Q: The target is Mini-ribonuclease 3 from Erysipelotrichales.

Target sequence: MRPELINASVLAYLGDSIFEVLVRDYLVKESGFVKPNDLQREAVKYVSASSHAAFMHDMLDEEFFSADEVGTYKRGRNTKGSKNESLDHMHSTGFEAVIGTLYLEENFDRIKVIFERYKQYINNK

Starting minibinder: DSDSDSEITEEDLIEIAEEFLEAFQRSMRRARRHGFPELERLLRRFLFRHFRDIFRYLRRLLRRQRRRQ

All structures and outcomes here are computational predictions about the interface, not measurements.

The first round changes binder glutamate 19 to leucine, arginine 30 to proline, phenylalanine 36 to leucine and leucine 47 to glutamate. On the target, the first touches Arg24, the second Tyr13 and Asp16, the third Ile6 and Val10, and the fourth grazes Val21. Weaker or stronger?

A: Far weaker, by prediction, with no reliable pose. Proline may disrupt the first helix, but the four effects can't be separated.

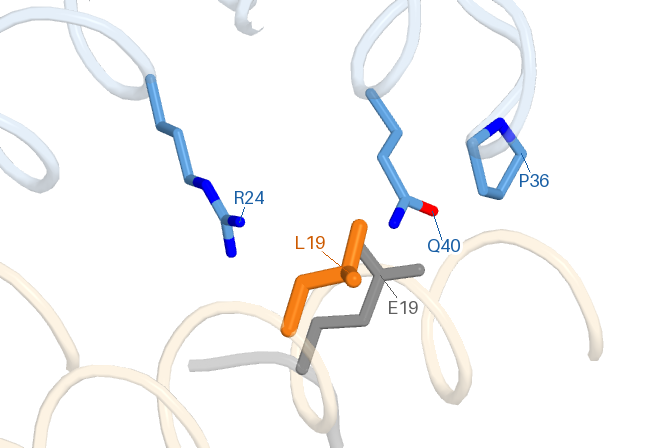
Glutamate 19 to leucine, with the old side chain gray, the new one orange, and target Arg24, Pro36 and Gln40 blue. In every panel, a dashed line is a polar contact in that particular model; the text follows the consensus of the predictions, so the two can differ.

Q: Imagine changing only histidine 34 to leucine, where the binder meets target Val10 and Tyr13. How would affinity compare?

A: Predicted affinity is comparable, so the starting design remains the baseline. Leucine keeps both contacts, though two salt bridges disappear elsewhere.

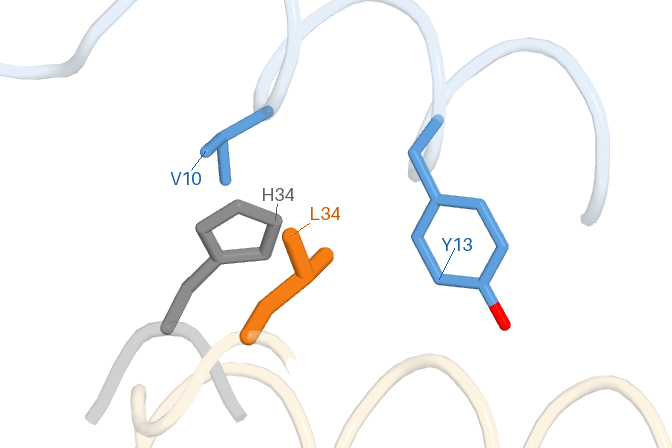
Histidine 34 to leucine, with target Val10 and Tyr13.

Q: Take serine 6 to tyrosine, isoleucine 16 to phenylalanine, serine 27 to glutamine and arginine 30 to valine. Ser6 skims the target, Ile16 touches its Pro36 and Leu39, Ser27 its Ser17, and Arg30 its Tyr13 and Asp16. Would these help or hurt?

A: They hurt predicted binding. No dependable pose emerges, so contacts can't explain why.

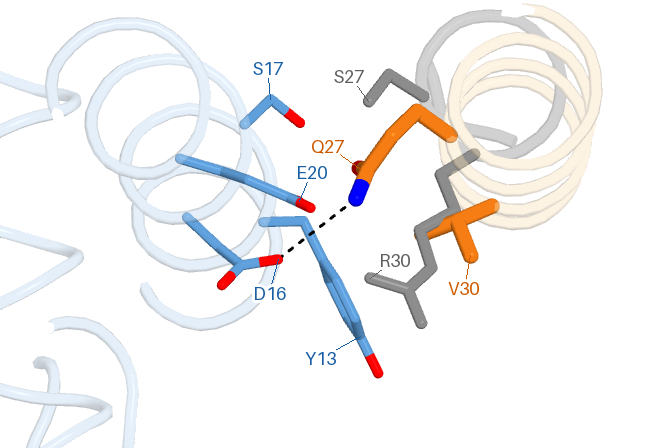
Serine 27 to glutamine and arginine 30 to valine, with target Tyr13, Asp16 and Ser17.

Q: Binder Leu39, in the second helix, rests on target Met1 and Leu14. Is binding preserved with leucine 39 to valine?

A: Preserved and greatly improved in the prediction, making this the baseline. Valine keeps both contacts and adds target Val10 and Tyr13, while binder Ala31 and Leu43 also reach that tyrosine. The shorter side chain probably lets both helices settle closer.

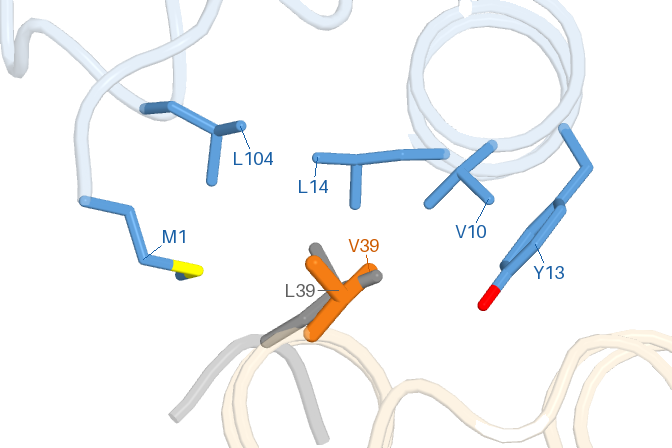
Leucine 39 to valine, with target Met1, Val10, Tyr13 and Leu14.

Q: Does histidine 34 to phenylalanine, against target Val10 and Tyr13, weaken the interaction?

A: Yes, the modelled interaction weakens. Phenylalanine finds no stable contact, and neighboring binder residues lose contacts with target Ile6 and Val10. The larger ring may not fit.

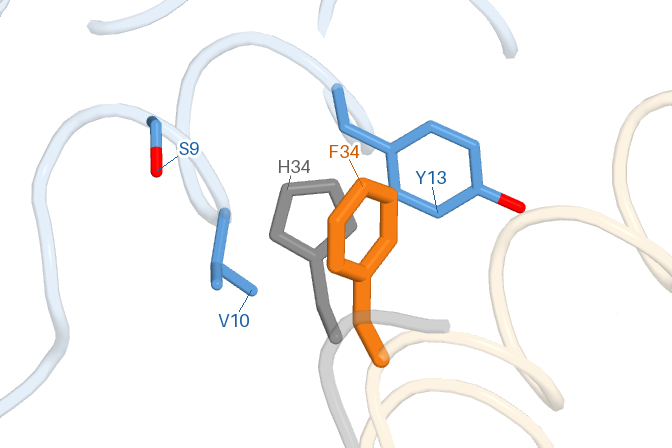
Histidine 34 to phenylalanine, with target Ser9, Val10 and Tyr13.

Q: Binder Phe20 lies against target Arg24. Weaker or stronger with phenylalanine 20 to tyrosine?

A: Stronger, by prediction, and it joins the baseline. Tyrosine keeps that packing, reaches target Val28 and hydrogen-bonds to the Arg24 backbone. Its hydroxyl plausibly anchors the ring.

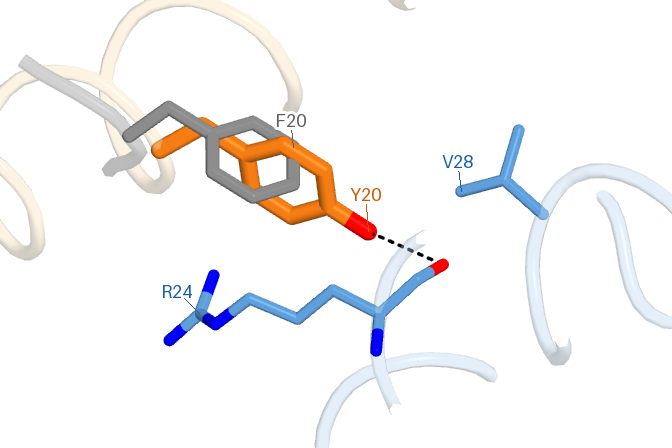
Phenylalanine 20 to tyrosine, with target Arg24 and Val28.

Q: Imagine phenylalanine 36 to histidine, in the binder loop covering target Ile6 and Val10. How would affinity compare?

A: It's expected to be roughly unchanged, and phenylalanine stays. Histidine touches only Val10, suggesting the Ile6 contact is dispensable.

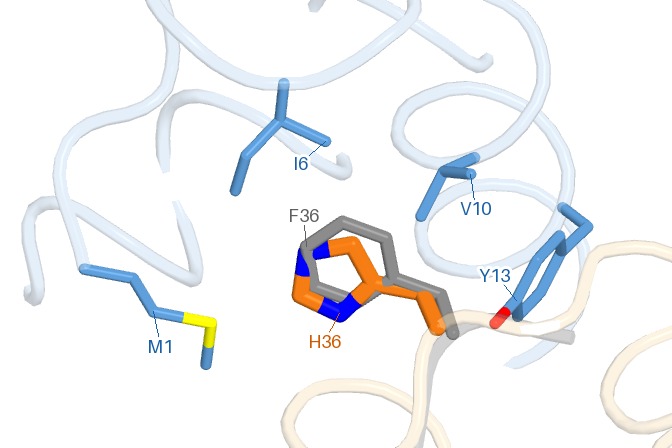
Phenylalanine 36 to histidine, with target Ile6 and Val10.

Q: Binder Glu38 touches target Met1. Would glutamate 38 to tryptophan help or hurt?

A: It hurts computed binding. Tryptophan adds target Ile6, Val10 and Leu104, but binder His34 loses target Ser9 and Val10, and binder Phe36 loses Ile6. The bulky ring seems to gain contacts by displacing its neighbors.

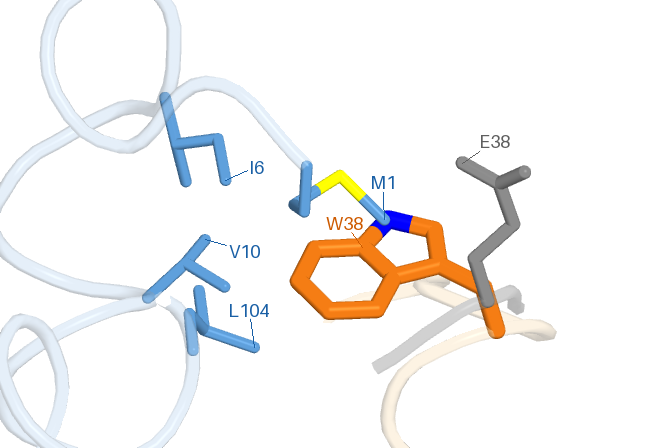
Glutamate 38 to tryptophan, with target Met1, Ile6, Val10 and Leu104.

Q: This round combines glutamate 15 to glutamine, alanine 17 to leucine, serine 27 to histidine and histidine 50 to alanine. Glu15 touches target Pro36, Ala17 has no stable partner, Ser27 bonds to target Ser17, and His50 meets target Val21 and Asp25. Is binding preserved?

A: Predicted binding improves, and all four enter the baseline. Gln15 adds a hydrogen bond to target Asn37. His27 lies against target Asp16 and hydrogen-bonds to Ser17 and Glu20. Leu17 and Ala50 make little or no contact. The new polar bonds may explain the gain, but no mutation is isolated.

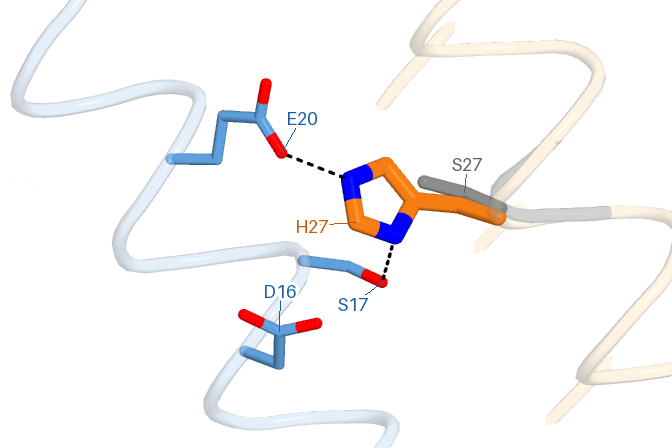
Serine 27 to histidine, with target Asp16, Ser17 and Glu20.

Q: Consider threonine 9 to tryptophan, histidine 27 to glycine, arginine 30 to histidine and phenylalanine 46 to tyrosine. Thr9 grazes target Lys35, His27 and Arg30 together hold target Tyr13, Asp16, Ser17 and Glu20, and Phe46 covers target Ile18, Val21 and Tyr103. Does this weaken the interaction?

A: Yes, severely, in the prediction. Gly27 has only a backbone bond to target Ser17, and His30 shifts to target Ser9, Val10 and Tyr13. The other two keep their partners. Dismantling the polar network may be responsible, and glycine can also destabilize helices.

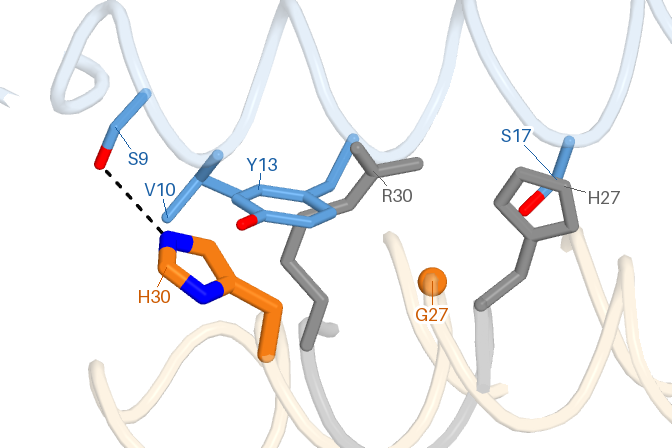
Arginine 30 to histidine and histidine 27 to glycine, with the old binder overlaid on the new pose beside target Ser9, Val10, Tyr13 and Ser17.

Q: Binder Asp3 has no lasting target contact. Weaker or stronger with aspartate 3 to proline?

A: Neither, by prediction, so the baseline holds. Proline also finds no partner, probably because this loop position lies outside the interface.

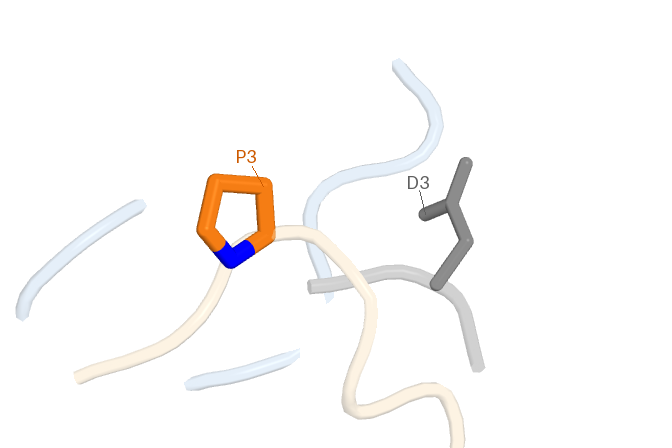
Aspartate 3 to proline, with the old binder overlaid on the new pose and no target residue nearby.

Q: Imagine aspartate 12 to leucine, alanine 23 to isoleucine, glutamate 40 to glutamine and leucine 43 to tyrosine. Asp12 salt-bridges target Lys35 and touches Pro36, Ala23 and Glu40 make marginal contact, and Leu43 sits on target Tyr13, Leu14 and Ser17. How would affinity compare?

A: Predicted affinity is far lower. The salt bridge goes, along with nearby hydrogen bonds to target Lys35 and Asn37. Tyr43 bonds to target Ser17 but loses Tyr13, while Ile23 meets target Arg24. Lost charge pairing or crowding at position 43 could each contribute.

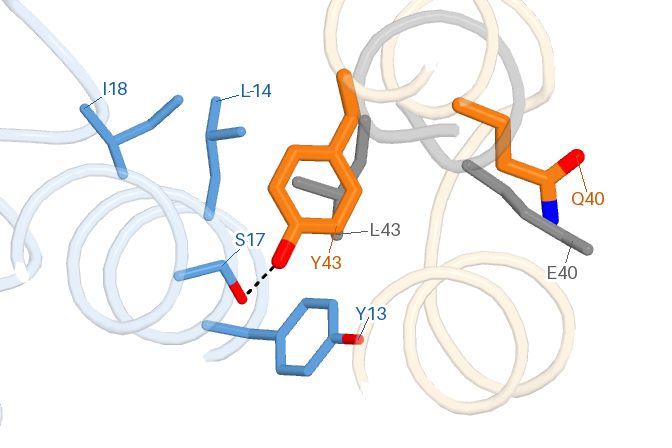
Leucine 43 to tyrosine and glutamate 40 to glutamine, with target Tyr13, Leu14 and Ser17.

Q: Next come serine 6 to glutamate, glutamate 19 to methionine, valine 39 to threonine and leucine 42 to isoleucine. Ser6 and Glu19 only brush the target, Val39 contacts its Met1, Val10, Tyr13 and Leu14, and Leu42 its Tyr103. Is binding preserved?

A: Essentially preserved, as modelled, and none is kept. Met19 meets target Pro36 and Gln40, and Ile42 retains its partner. Thr39 loses target Leu14 but hydrogen-bonds to Tyr13, and its valine-like shape may suit the site.

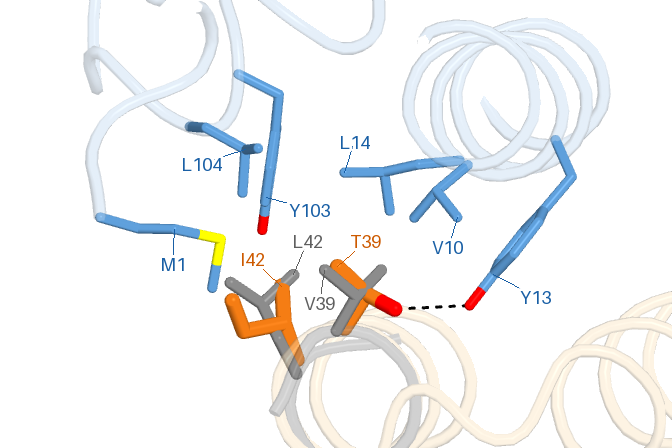
Valine 39 to threonine and leucine 42 to isoleucine, with target Val10, Tyr13, Leu14 and Tyr103.

Q: Binder His34 now touches target Ser9, Val10 and Tyr13. Does histidine 34 to threonine weaken the interaction?

A: No, predicted binding is essentially unaffected, and histidine stays. Threonine retains Val10 and Tyr13, as leucine does, so modest side chains apparently suffice.

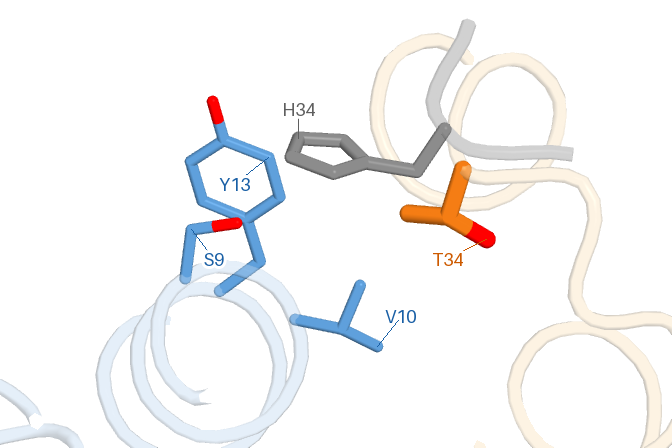
Histidine 34 to threonine, with target Ser9, Val10 and Tyr13.

Q: Take alanine 23 to isoleucine, histidine 27 to serine, phenylalanine 36 to asparagine and valine 39 to leucine. Ala23 grazes the target, His27 holds its Asp16, Ser17 and Glu20, and Phe36 and Val39 cover its patch around Val10. Weaker or stronger?

A: Neither, by prediction, and the baseline stands. Ile23 meets target Glu20, Ser27 bonds to target Ser17, Asn36 loses contact, and binder Leu39 touches target Met1 and Leu104. Given valine's earlier benefit, the contacts don't fully explain this, though new bonds to target Arg24 and Asp25 may compensate.

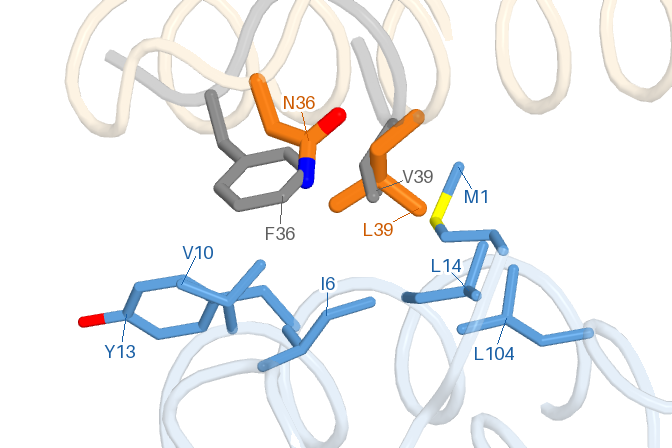
Valine 39 to leucine and phenylalanine 36 to asparagine, with target Met1, Ile6, Val10 and Leu104.

Q: Imagine only serine 6 to valine, where the binder skims target Val34. How would affinity compare?

A: Computed affinity is comparable, so serine stays. Valine rests against Val34, but this contact seems too peripheral to matter.

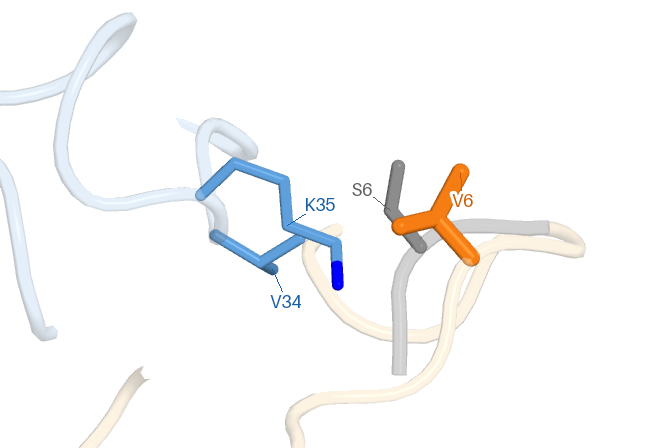
Serine 6 to valine, with target Val34 and Lys35.

Q: Combine serine 6 to valine with histidine 34 to leucine, phenylalanine 36 to methionine and isoleucine 54 to aspartate. Ser6 skims target Val34, His34 and Phe36 cover the patch around target Val10, and Ile54 touches target Val28. Help or hurt?

A: They hurt predicted binding. Asp54 trades nonpolar packing for a salt bridge to target Lys29, but lies beside the target's like-charged Asp25. It is the likeliest cause, since the other positions tolerate single mutations and still make contact, though it isn't tested alone.

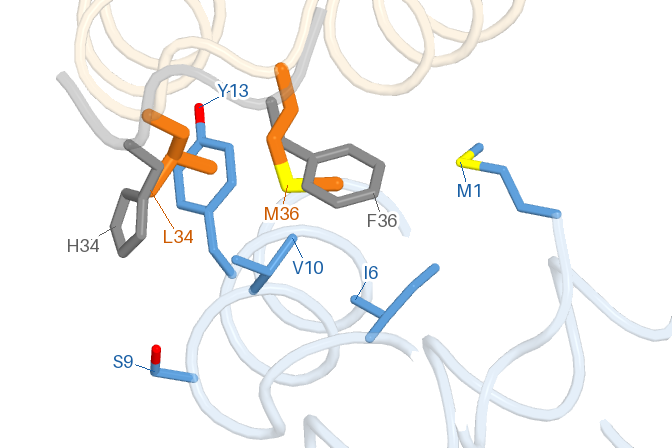
Histidine 34 to leucine and phenylalanine 36 to methionine, with target Ile6, Val10 and Tyr13.

Q: Binder Gln15 touches target Pro36 and hydrogen-bonds to Asn37. Is binding preserved with glutamine 15 to asparagine?

A: Yes, essentially, in the model, and glutamine stays. The shorter amide loses the hydrogen bond, which is either minor or offset by new packing elsewhere.

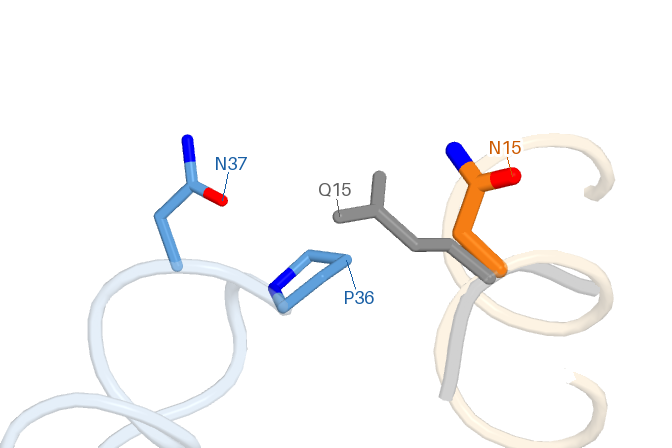
Glutamine 15 to asparagine, with target Pro36 and Asn37.

Q: Binder Arg30 salt-bridges target Asp16 and hydrogen-bonds to Ser17 and the Tyr13 backbone. Does arginine 30 to threonine weaken the interaction?

A: No, predicted binding is about the same, and arginine stays. Threonine only rests on target Tyr13, so arginine's polar bonds may bring little net benefit.

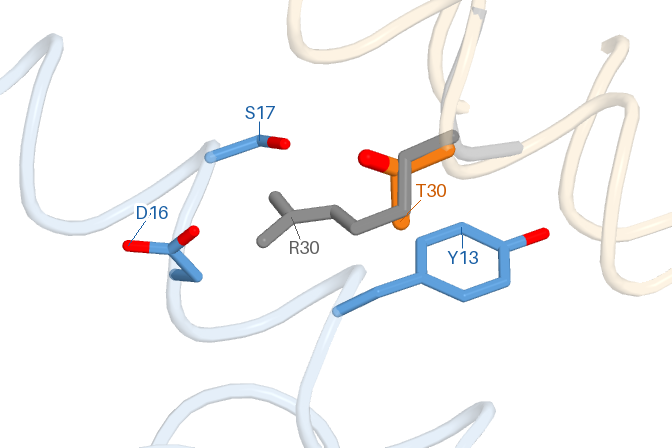
Arginine 30 to threonine, with target Tyr13, Asp16 and Ser17.

Q: Which design comes out best?

A: The one carrying leucine 39 to valine, phenylalanine 20 to tyrosine, glutamate 15 to glutamine, alanine 17 to leucine, serine 27 to histidine and histidine 50 to alanine. It is predicted to bind far better than the start, with a confidently modelled interface.

Final sequence: DSDSDSEITEEDLIQILEEYLEAFQRHMRRARRHGFPEVERLLRRFLFRAFRDIFRYLRRLLRRQRRRQ

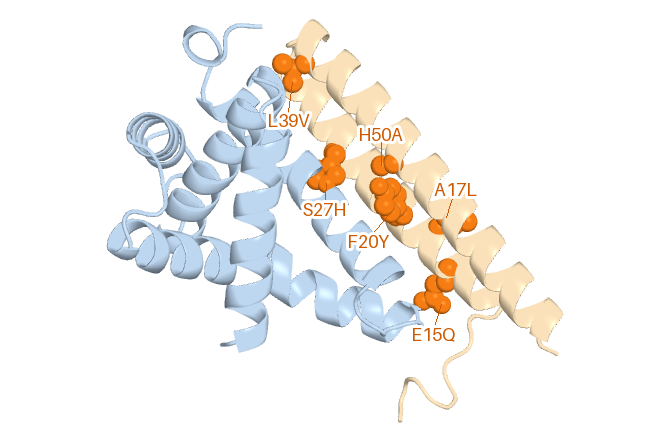
The final complex, with the target pale blue, the binder pale orange and mutated side chains as orange spheres.

Q: What does this target want from a binder?

A: The predictions favor compact packing on target Met1, Val10, Tyr13 and Leu14. Binder Val39 gives the clearest gain there, beside Leu43, although threonine or leucine at 39 is tolerated in combinations. They also favor tyrosine at binder position 20 against target Arg24 and, less certainly, histidine at 27 bonding to target Ser17 and Glu20.

The best model pairs binder Asp12 with target Lys35 and keeps nonpolar side chains at 16, 46 and 54 against target Pro36, Val21 and Val28, respectively, though none is tested alone.

The predictions disfavor bulky rings such as phenylalanine at binder position 34 and tryptophan at 38. Combined mutations also caution against proline or glycine in the first helix, tyrosine at 43, and an acid at 54. Throughout, a side chain's fit with its neighbors appears to matter more than how much of the target it touches.